# Designing a nanobody against an HxlR family regulator

The surface this nanobody covers runs from two helices across a neighbouring set of strands and their loops. It mixes small nonpolar patches with many acidic side chains, and it belongs to an HxlR family transcriptional regulator from Halobacteriales.

The target sequence: MTDGDASCGQTSDSRQLRRATAILGRKWHPVLLHTLIVDGPLGFNDMKARVDGISDKVLSEALDDLQESGLVARDVIDDKPVRVEYSLTTAGADLGPIIDALQSWSRDHLTEGQPPT

The starting nanobody, a 124-residue VHH: QVQLVESGGGLVQAGGSLRLSCAASGFTANYNAMGWYRQAPGKQRELVAAINGGGRTNYGDSVKGRFTISRGNAKNTVYLQMNSLSVEDTAVYYCARGYGPVGPRNRDPRVDYWGQGTQVTVSS

Predicted starting complex, target first:
Amino acid sequence: MTDGDASCGQTSDSRQLRRATAILGRKWHPVLLHTLIVDGPLGFNDMKARVDGISDKVLSEALDDLQESGLVARDVIDDKPVRVEYSLTTAGADLGPIIDALQSWSRDHLTEGQPPT
Amino acid sequence: QVQLVESGGGLVQAGGSLRLSCAASGFTANYNAMGWYRQAPGKQRELVAAINGGGRTNYGDSVKGRFTISRGNAKNTVYLQMNSLSVEDTAVYYCARGYGPVGPRNRDPRVDYWGQGTQVTVSS
């Protein structure tokens, strides 16, 4: 009796890609992750100031989604005064090379005002 | 696999300088917050310096103005330049992936990997 390694490996791989695209396919998620890579940790208003065109509601929902996905952490900082900061987890930071690759791919293939090739 | 390998520690006279290096492998260090921590005998491990993916730095109060954290040109090396060393800087210095608050009770859960440490000894 042998394990079904070959058949399991062939059938399970799309699940992980679908999980990743559920996160990265949301309009603001890659932008917020990139902002935190470059400038984080940041408070809510500082994030909003850096992300043009996002509403408070959409930003709040996107940060909640990213927290639930384990990519962003929310901390209450016991400073003077007390403040809230958002930062990347290591899983969130590890998306950096992927986000950079998306930017490079977009630059190469999605010119201003043109559809994807 | 993630590896963090510190080097550059050793014995140095008070007033002297040392440069610590942390070679990272198994991940892209320039997208991760990285830190240097230290632990003297009988004391808690404390954050010395941190650098985020964009290059923003943060320092412990006792080392501000004397220590500088930076990234290497190759992007997978983090350095700690230590100037004007005193006996109070004697400790094992650790490279870390992740960062935490600066202060004496460093228990930052966002540090998920530690190097093995390098000894720095400052003699009078």

All structures and outcomes here are computed predictions, not measurements, and real binding may differ. Residues are numbered sequentially along each chain, not by an antibody scheme. Target residues are always identified as such, and the rest are the nanobody's, whose binding loops are CDR1, CDR2 and CDR3. Each step is compared with the baseline, the best design so far.

1. Is binding gained or reduced with D112Y? Reduced, the prediction says. D112 in CDR3 hydrogen-bonds to target T90, and with tyrosine there the nanobody can no longer be placed reliably on the target. A bulky ring is probably a poor stand-in for a short, charged hydrogen-bond acceptor. The starting design remains the baseline.

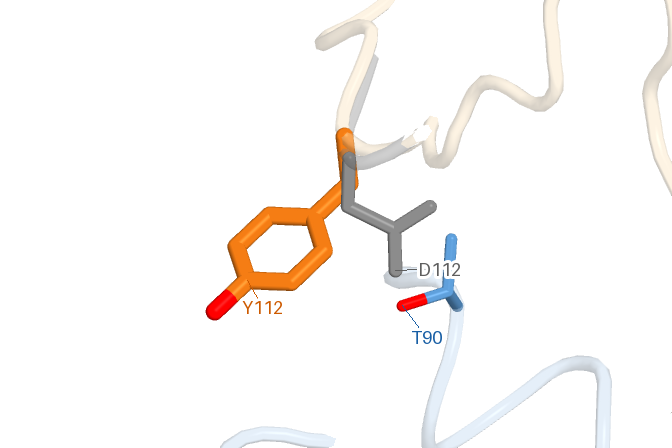
D112Y overlaid on the earlier pose beside target T90, with the old side chain gray, the new one orange and the target blue. The close-ups each come from a single predicted structure, whose polar contacts are dashed; the text follows the consensus of the predictions, so the two can differ.

2. Do Y31H and D112S affect how the nanobody binds? They seem to: predicted binding weakens. Y31 in CDR1 lies against target I37, A93, G96 and P97 and hydrogen-bonds to target D100. Histidine offers less surface to that patch, and serine may not keep D112's bond to target T90. The variant's pose is uncertain and either substitution could be responsible, so both are dropped.

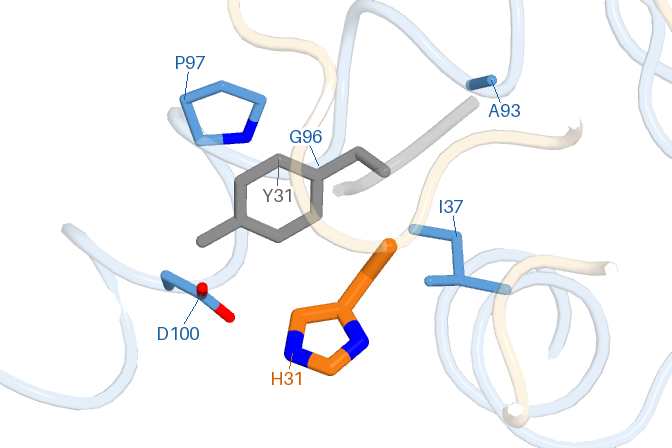
Y31H on the earlier pose, with target I37, A93, G96, P97 and D100.

3. Is the N58G variant a stronger binder? Yes, it is predicted to be stronger. Neither asparagine nor glycine at this CDR2 position makes a lasting contact with the target, so the contacts don't explain the gain. Glycine's flexibility may help the loop settle. N58G joins the baseline.

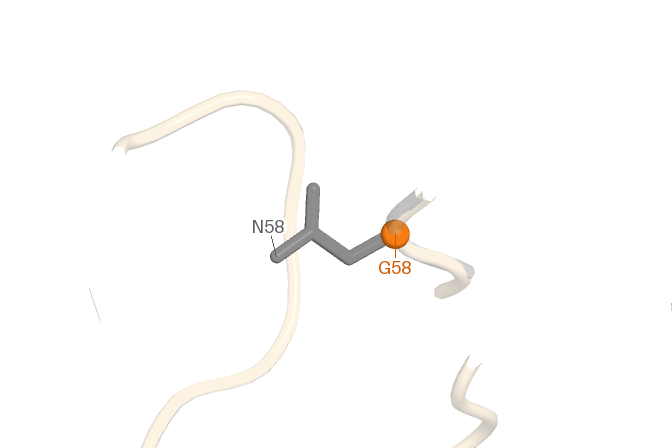
N58G, with the old binder laid onto the new pose and no target residue near enough to draw.

4. Do N32P and G53S hurt binding? Yes, modelled binding suffers. N32 in CDR1 rests against target A93 and hydrogen-bonds to target D94, while G53 in CDR2 only grazes target I37. The variant finds no dependable pose. Proline removes the amide and constrains the backbone, and serine adds bulk, but this step cannot separate those effects. Neither is kept.

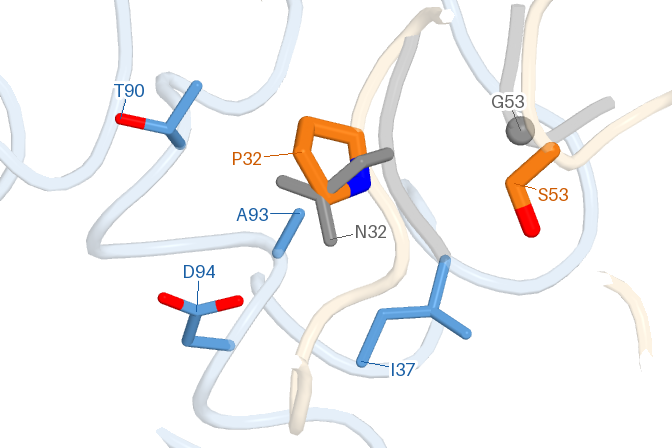
N32P and G53S on the earlier pose, with target I37, T90, A93 and D94.

5. Is binding gained or reduced with R110Q and D112G? Predicted binding is greatly reduced. In the baseline's CDR3, R110 forms a salt bridge with target D75, and D112 both touches and hydrogen-bonds to target T90. Glutamine has no charge and glycine no side chain, which plausibly explains why no clear binding position emerges. The baseline stands.

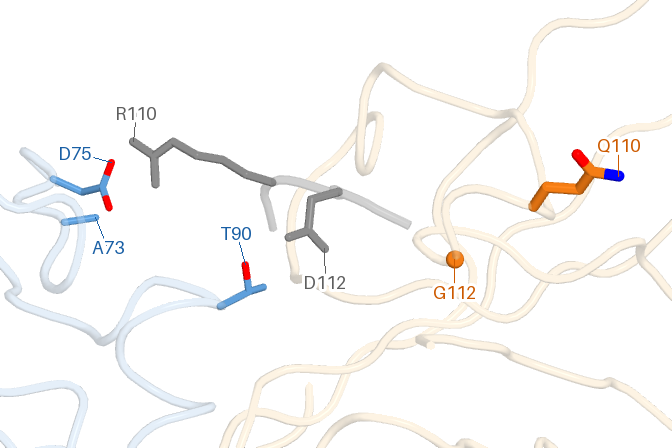
R110Q and D112G on the earlier pose, with target A73, D75 and T90.

6. Do Y99T and P101H affect binding? Apparently so: it weakens in the prediction. Within CDR3, Y99 covers target A73 and T89, and P101 sits against target D75 and I77. Threonine lacks tyrosine's reach, and histidine gives up proline's rigidity. Either could matter, but the variant's placement is too uncertain to tell, and both are discarded.

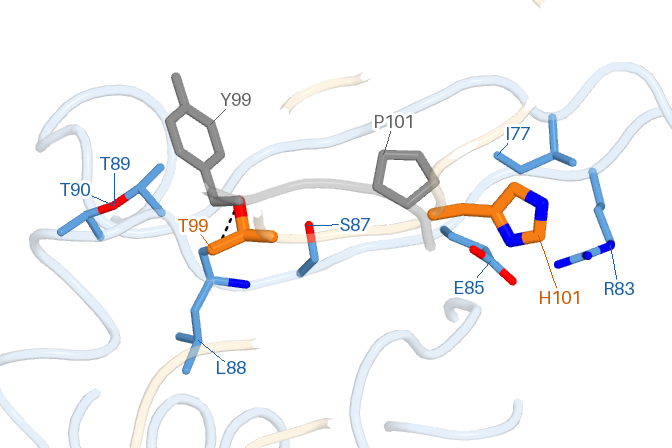
Y99T and P101H, with target I77, R83, E85, S87, L88, T89 and T90.

7. Is the N32V variant a stronger binder? Yes, its computed binding is stronger. Position 32 gives up its contacts with target A93 and D94 and instead leans on target T90, whose methyl group may suit valine. Elsewhere, R56 in CDR2 gains a salt bridge with target D79, while Y31 loses its packing against target G96 and P97 and its hydrogen bond to target D100. The benefit may therefore come from a wider resettling of the interface. N32V is carried forward with N58G.

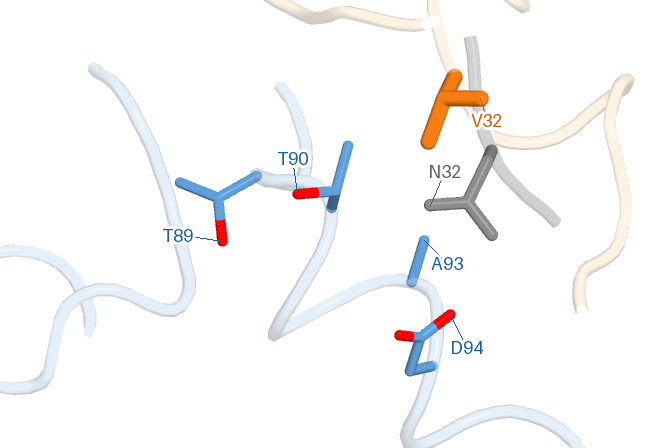
N32V, with target T89, T90, A93 and D94.

8. Does G54W hurt binding? Yes, it is predicted to hurt badly. G54 in CDR2 just brushes target G40 and P41. Tryptophan spreads over target I37, D39, G40 and P41 and hydrogen-bonds to the backbone of target I37. However, N52 comes off target P41, and R56 trades target D79 for target E85. The ring may be displacing the loop, a cost that its new contacts do not repay. G54 stays.

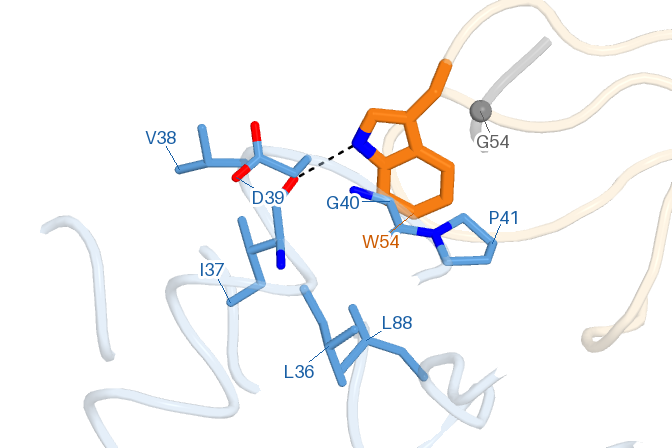
G54W, with target L36, I37, V38, D39, G40, P41 and L88.

9. Is binding gained or reduced with G53S and N106Q? Gained, and by a large predicted margin. Where G53 only skimmed target G40 and P41, serine hydrogen-bonds to the backbone of target G40. Position 106 in CDR3 stays peripheral, adding target V76 to its faint contacts with target I77 and D78. Y31 also regains target G96, and R97 forms a salt bridge with target D94. The serine has the clearer new interaction, but neither substitution is tested alone. Both enter the baseline, although G53S was part of a losing pair in step 4.

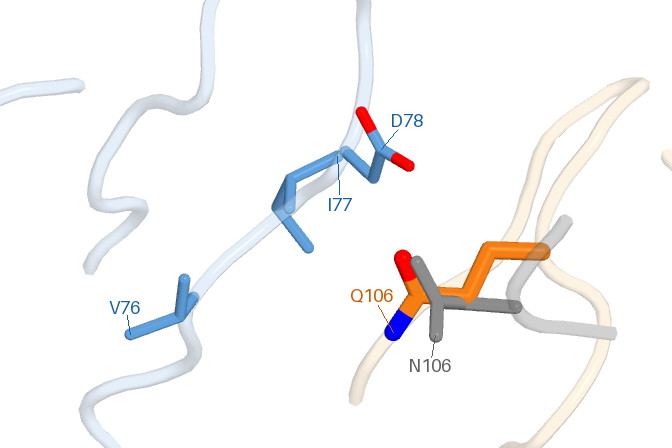
N106Q, with target V76, I77 and D78.

10. Does Q106S affect how the nanobody binds? It doesn't appear to: predicted binding is about the same. Serine makes glancing contact with target I77 and D79, much as glutamine does with target V76, I77 and D78. R105 exchanges its salt bridge and hydrogen bond with target D78 for a backbone hydrogen bond to target D79, and R56 moves from target D79 to target E85. These trades seem to balance, suggesting that glutamine itself is not essential. The baseline keeps Q106.

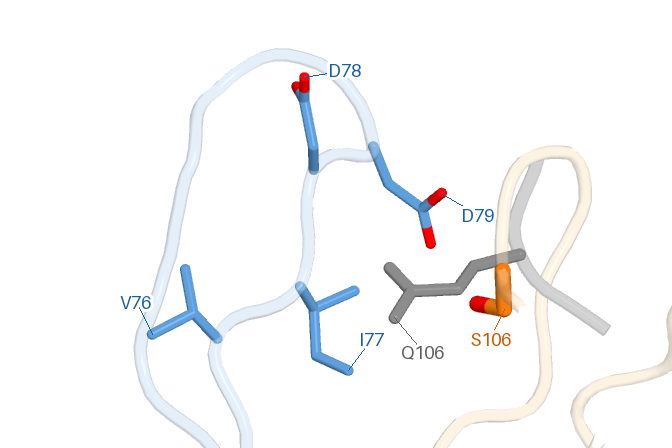
Q106S, with target V76, I77, D78 and D79.

11. Is the variant with Y31W and G98Q a stronger binder? No, it is expected to be far weaker. In this baseline Y31 fits against target I37, A93 and G96 and again hydrogen-bonds to target D100, while G98 in CDR3 lightly touches target T90. Both substitutions add bulk, and tryptophan also removes the tyrosine hydroxyl. Crowding at either site is plausible, though there is no trustworthy pose to confirm it. Both are dropped.

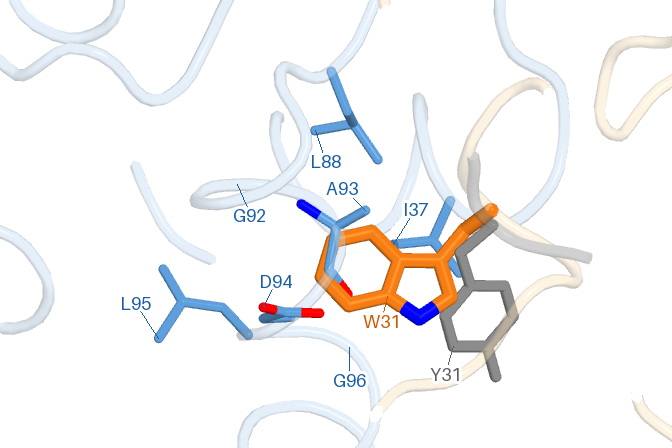
Y31W on the earlier pose, with target I37, L88 and G92 through G96.

12. Does Q106L hurt binding? Yes, computed binding falls sharply. Leucine keeps none of glutamine's light contacts with target V76, I77 and D78. Its neighbour R105 loses a hydrogen bond to the backbone of target D78 and parts from target K80, giving up packing but also an unfavourable pairing of like charges. These changes hardly account for so large a drop. Since serine is tolerated, this exposed position may prefer a polar side chain. Q106 stays.

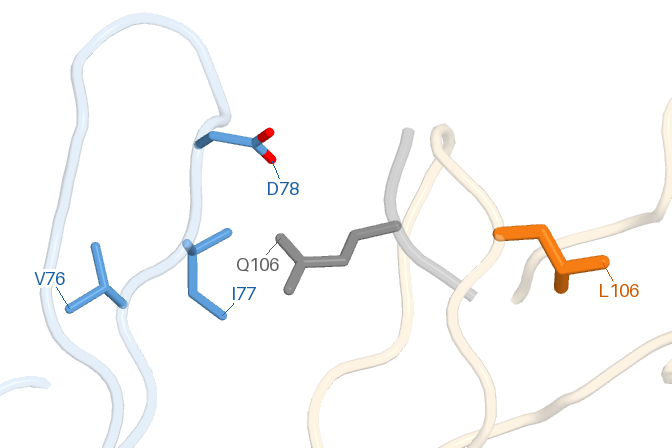
Q106L, with target V76, I77 and D78.

13. Is binding gained or reduced with T28I and P101W? Much reduced, according to the prediction. In CDR1, isoleucine presses on target P97, which T28 scarcely reaches. Tryptophan keeps P101's contacts with target D75 and I77, adding target E85 and a backbone hydrogen bond to target D75. Meanwhile R105 leaves target K80, and R56 switches from target D79 to target E85, as it did without net harm in step 10. The contacts do not readily explain the loss, though proline's hold on the loop's shape may matter. Neither substitution is kept.

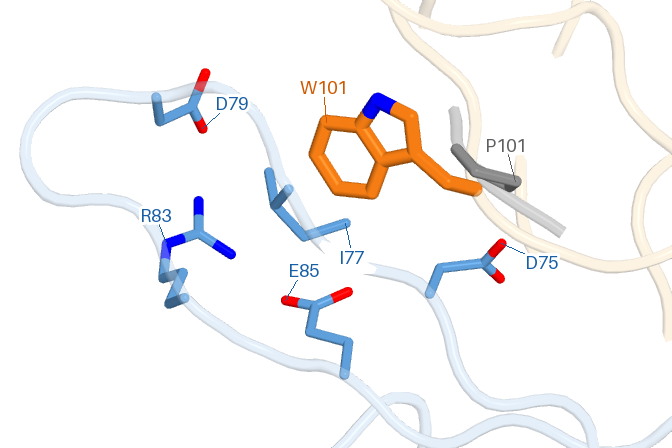
P101W, with target D75, I77, D79, R83 and E85.

14. Do S53N and Q106H affect binding? They seem to: modelled binding weakens. Asparagine hydrogen-bonds to the backbone of target L36 in place of serine's partner, target G40. Histidine loses the light contacts at position 106, and R105 no longer rests against target K80. The redirected bond, the looser CDR3 or both could be the cause. The baseline is unchanged.

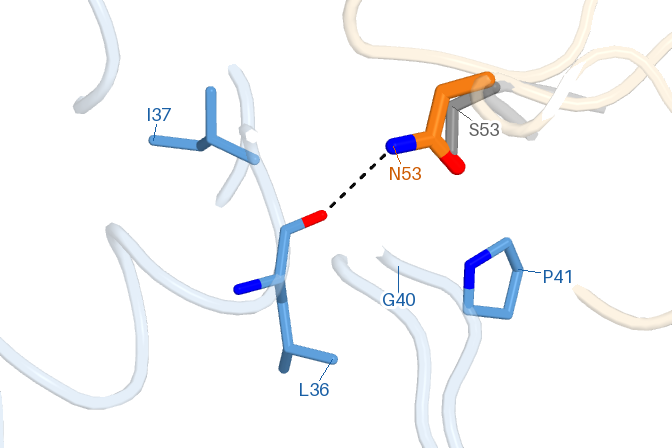
S53N, with target L36, I37, G40 and P41.

15. Is the variant with Y99G and D112Y a stronger binder? No, it is predicted to be much weaker. Glycine removes the ring that covers target A73 and T89, tyrosine replaces the aspartate bonded to target T90, and the complex has no well-defined arrangement. D112Y was already unfavourable alone in step 1. Losing Y99 may add to the damage, though the baselines differ. Both are set aside.

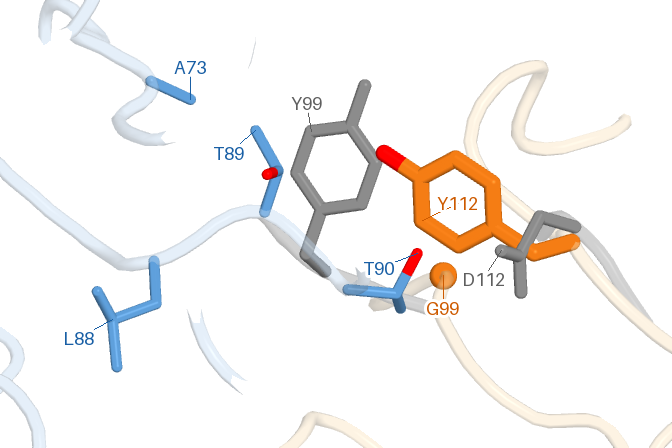
Y99G and D112Y on the earlier pose, with target A73, L88, T89 and T90.

16. Does P101F hurt binding? Yes, predicted binding drops steeply. P101 nestles against target D75 and I77, and with phenylalanine there the nanobody has no reliable placement. This substitution isolates position 101, and it agrees with the paired losses involving histidine and tryptophan. The site probably suits a compact, rigid residue better than an aromatic one, so P101 stays.

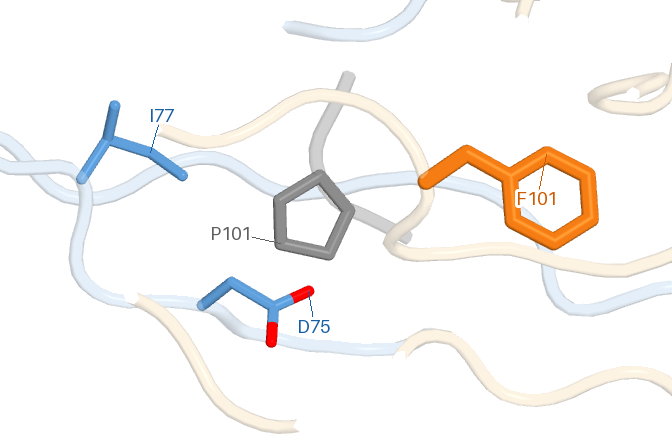
P101F on the earlier pose, with target D75 and I77.

The best design is the one from step 9, carrying N32V, G53S, N58G and N106Q. It is predicted to bind far better than the starting nanobody, and its interface is modelled with confidence.

Its sequence: QVQLVESGGGLVQAGGSLRLSCAASGFTANYVAMGWYRQAPGKQRELVAAINSGGRTGYGDSVKGRFTISRGNAKNTVYLQMNSLSVEDTAVYYCARGYGPVGPRQRDPRVDYWGQGTQVTVSS

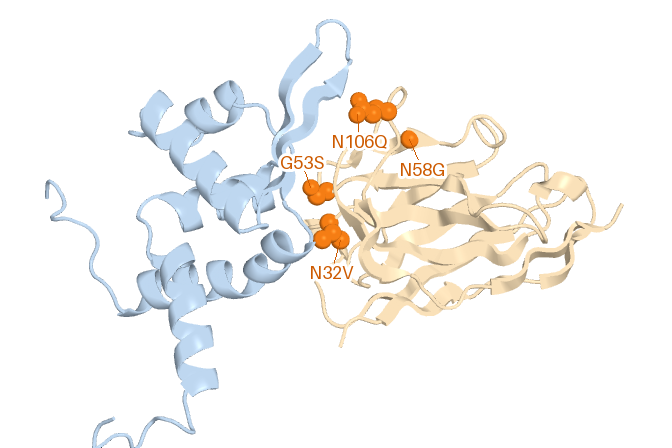
The whole final complex, with the target pale blue, the nanobody pale orange and the side chains that differ from the start as orange spheres.

So what does this target want? On its helical side, the predictions favor tyrosine at position 31, covering target I37, A93 and G96 and bonding to target D100. Target T90 is a hub, met by a small hydrophobic V32, by R97 and by the short hydrogen-bonding D112. At the loop around target G40 and P41, they favor small CDR2 residues: N52 for packing, and S53 and G54 for hydrogen bonds to the target backbone. Glycine at 58 helps without steady contact.

Along the strands, the favored design sets aromatic Y99 against target A73 and T89, and compact P101 against target D75 and I77. Arginines answer the acidic surface, with R56, R97, R105 and R110 pairing with target D79, D94, D78 and D75 respectively. Position 106 does best with a polar residue such as glutamine or serine.

The predictions argue against large aromatics at 54, 101 and 112, and against leucine at 106. They also favor keeping Y31, Y99 and R110, although that evidence comes only from paired substitutions. Above all, they discourage adding bulk just to touch more of this surface, since a variant can gain contacts and still be predicted to bind far worse.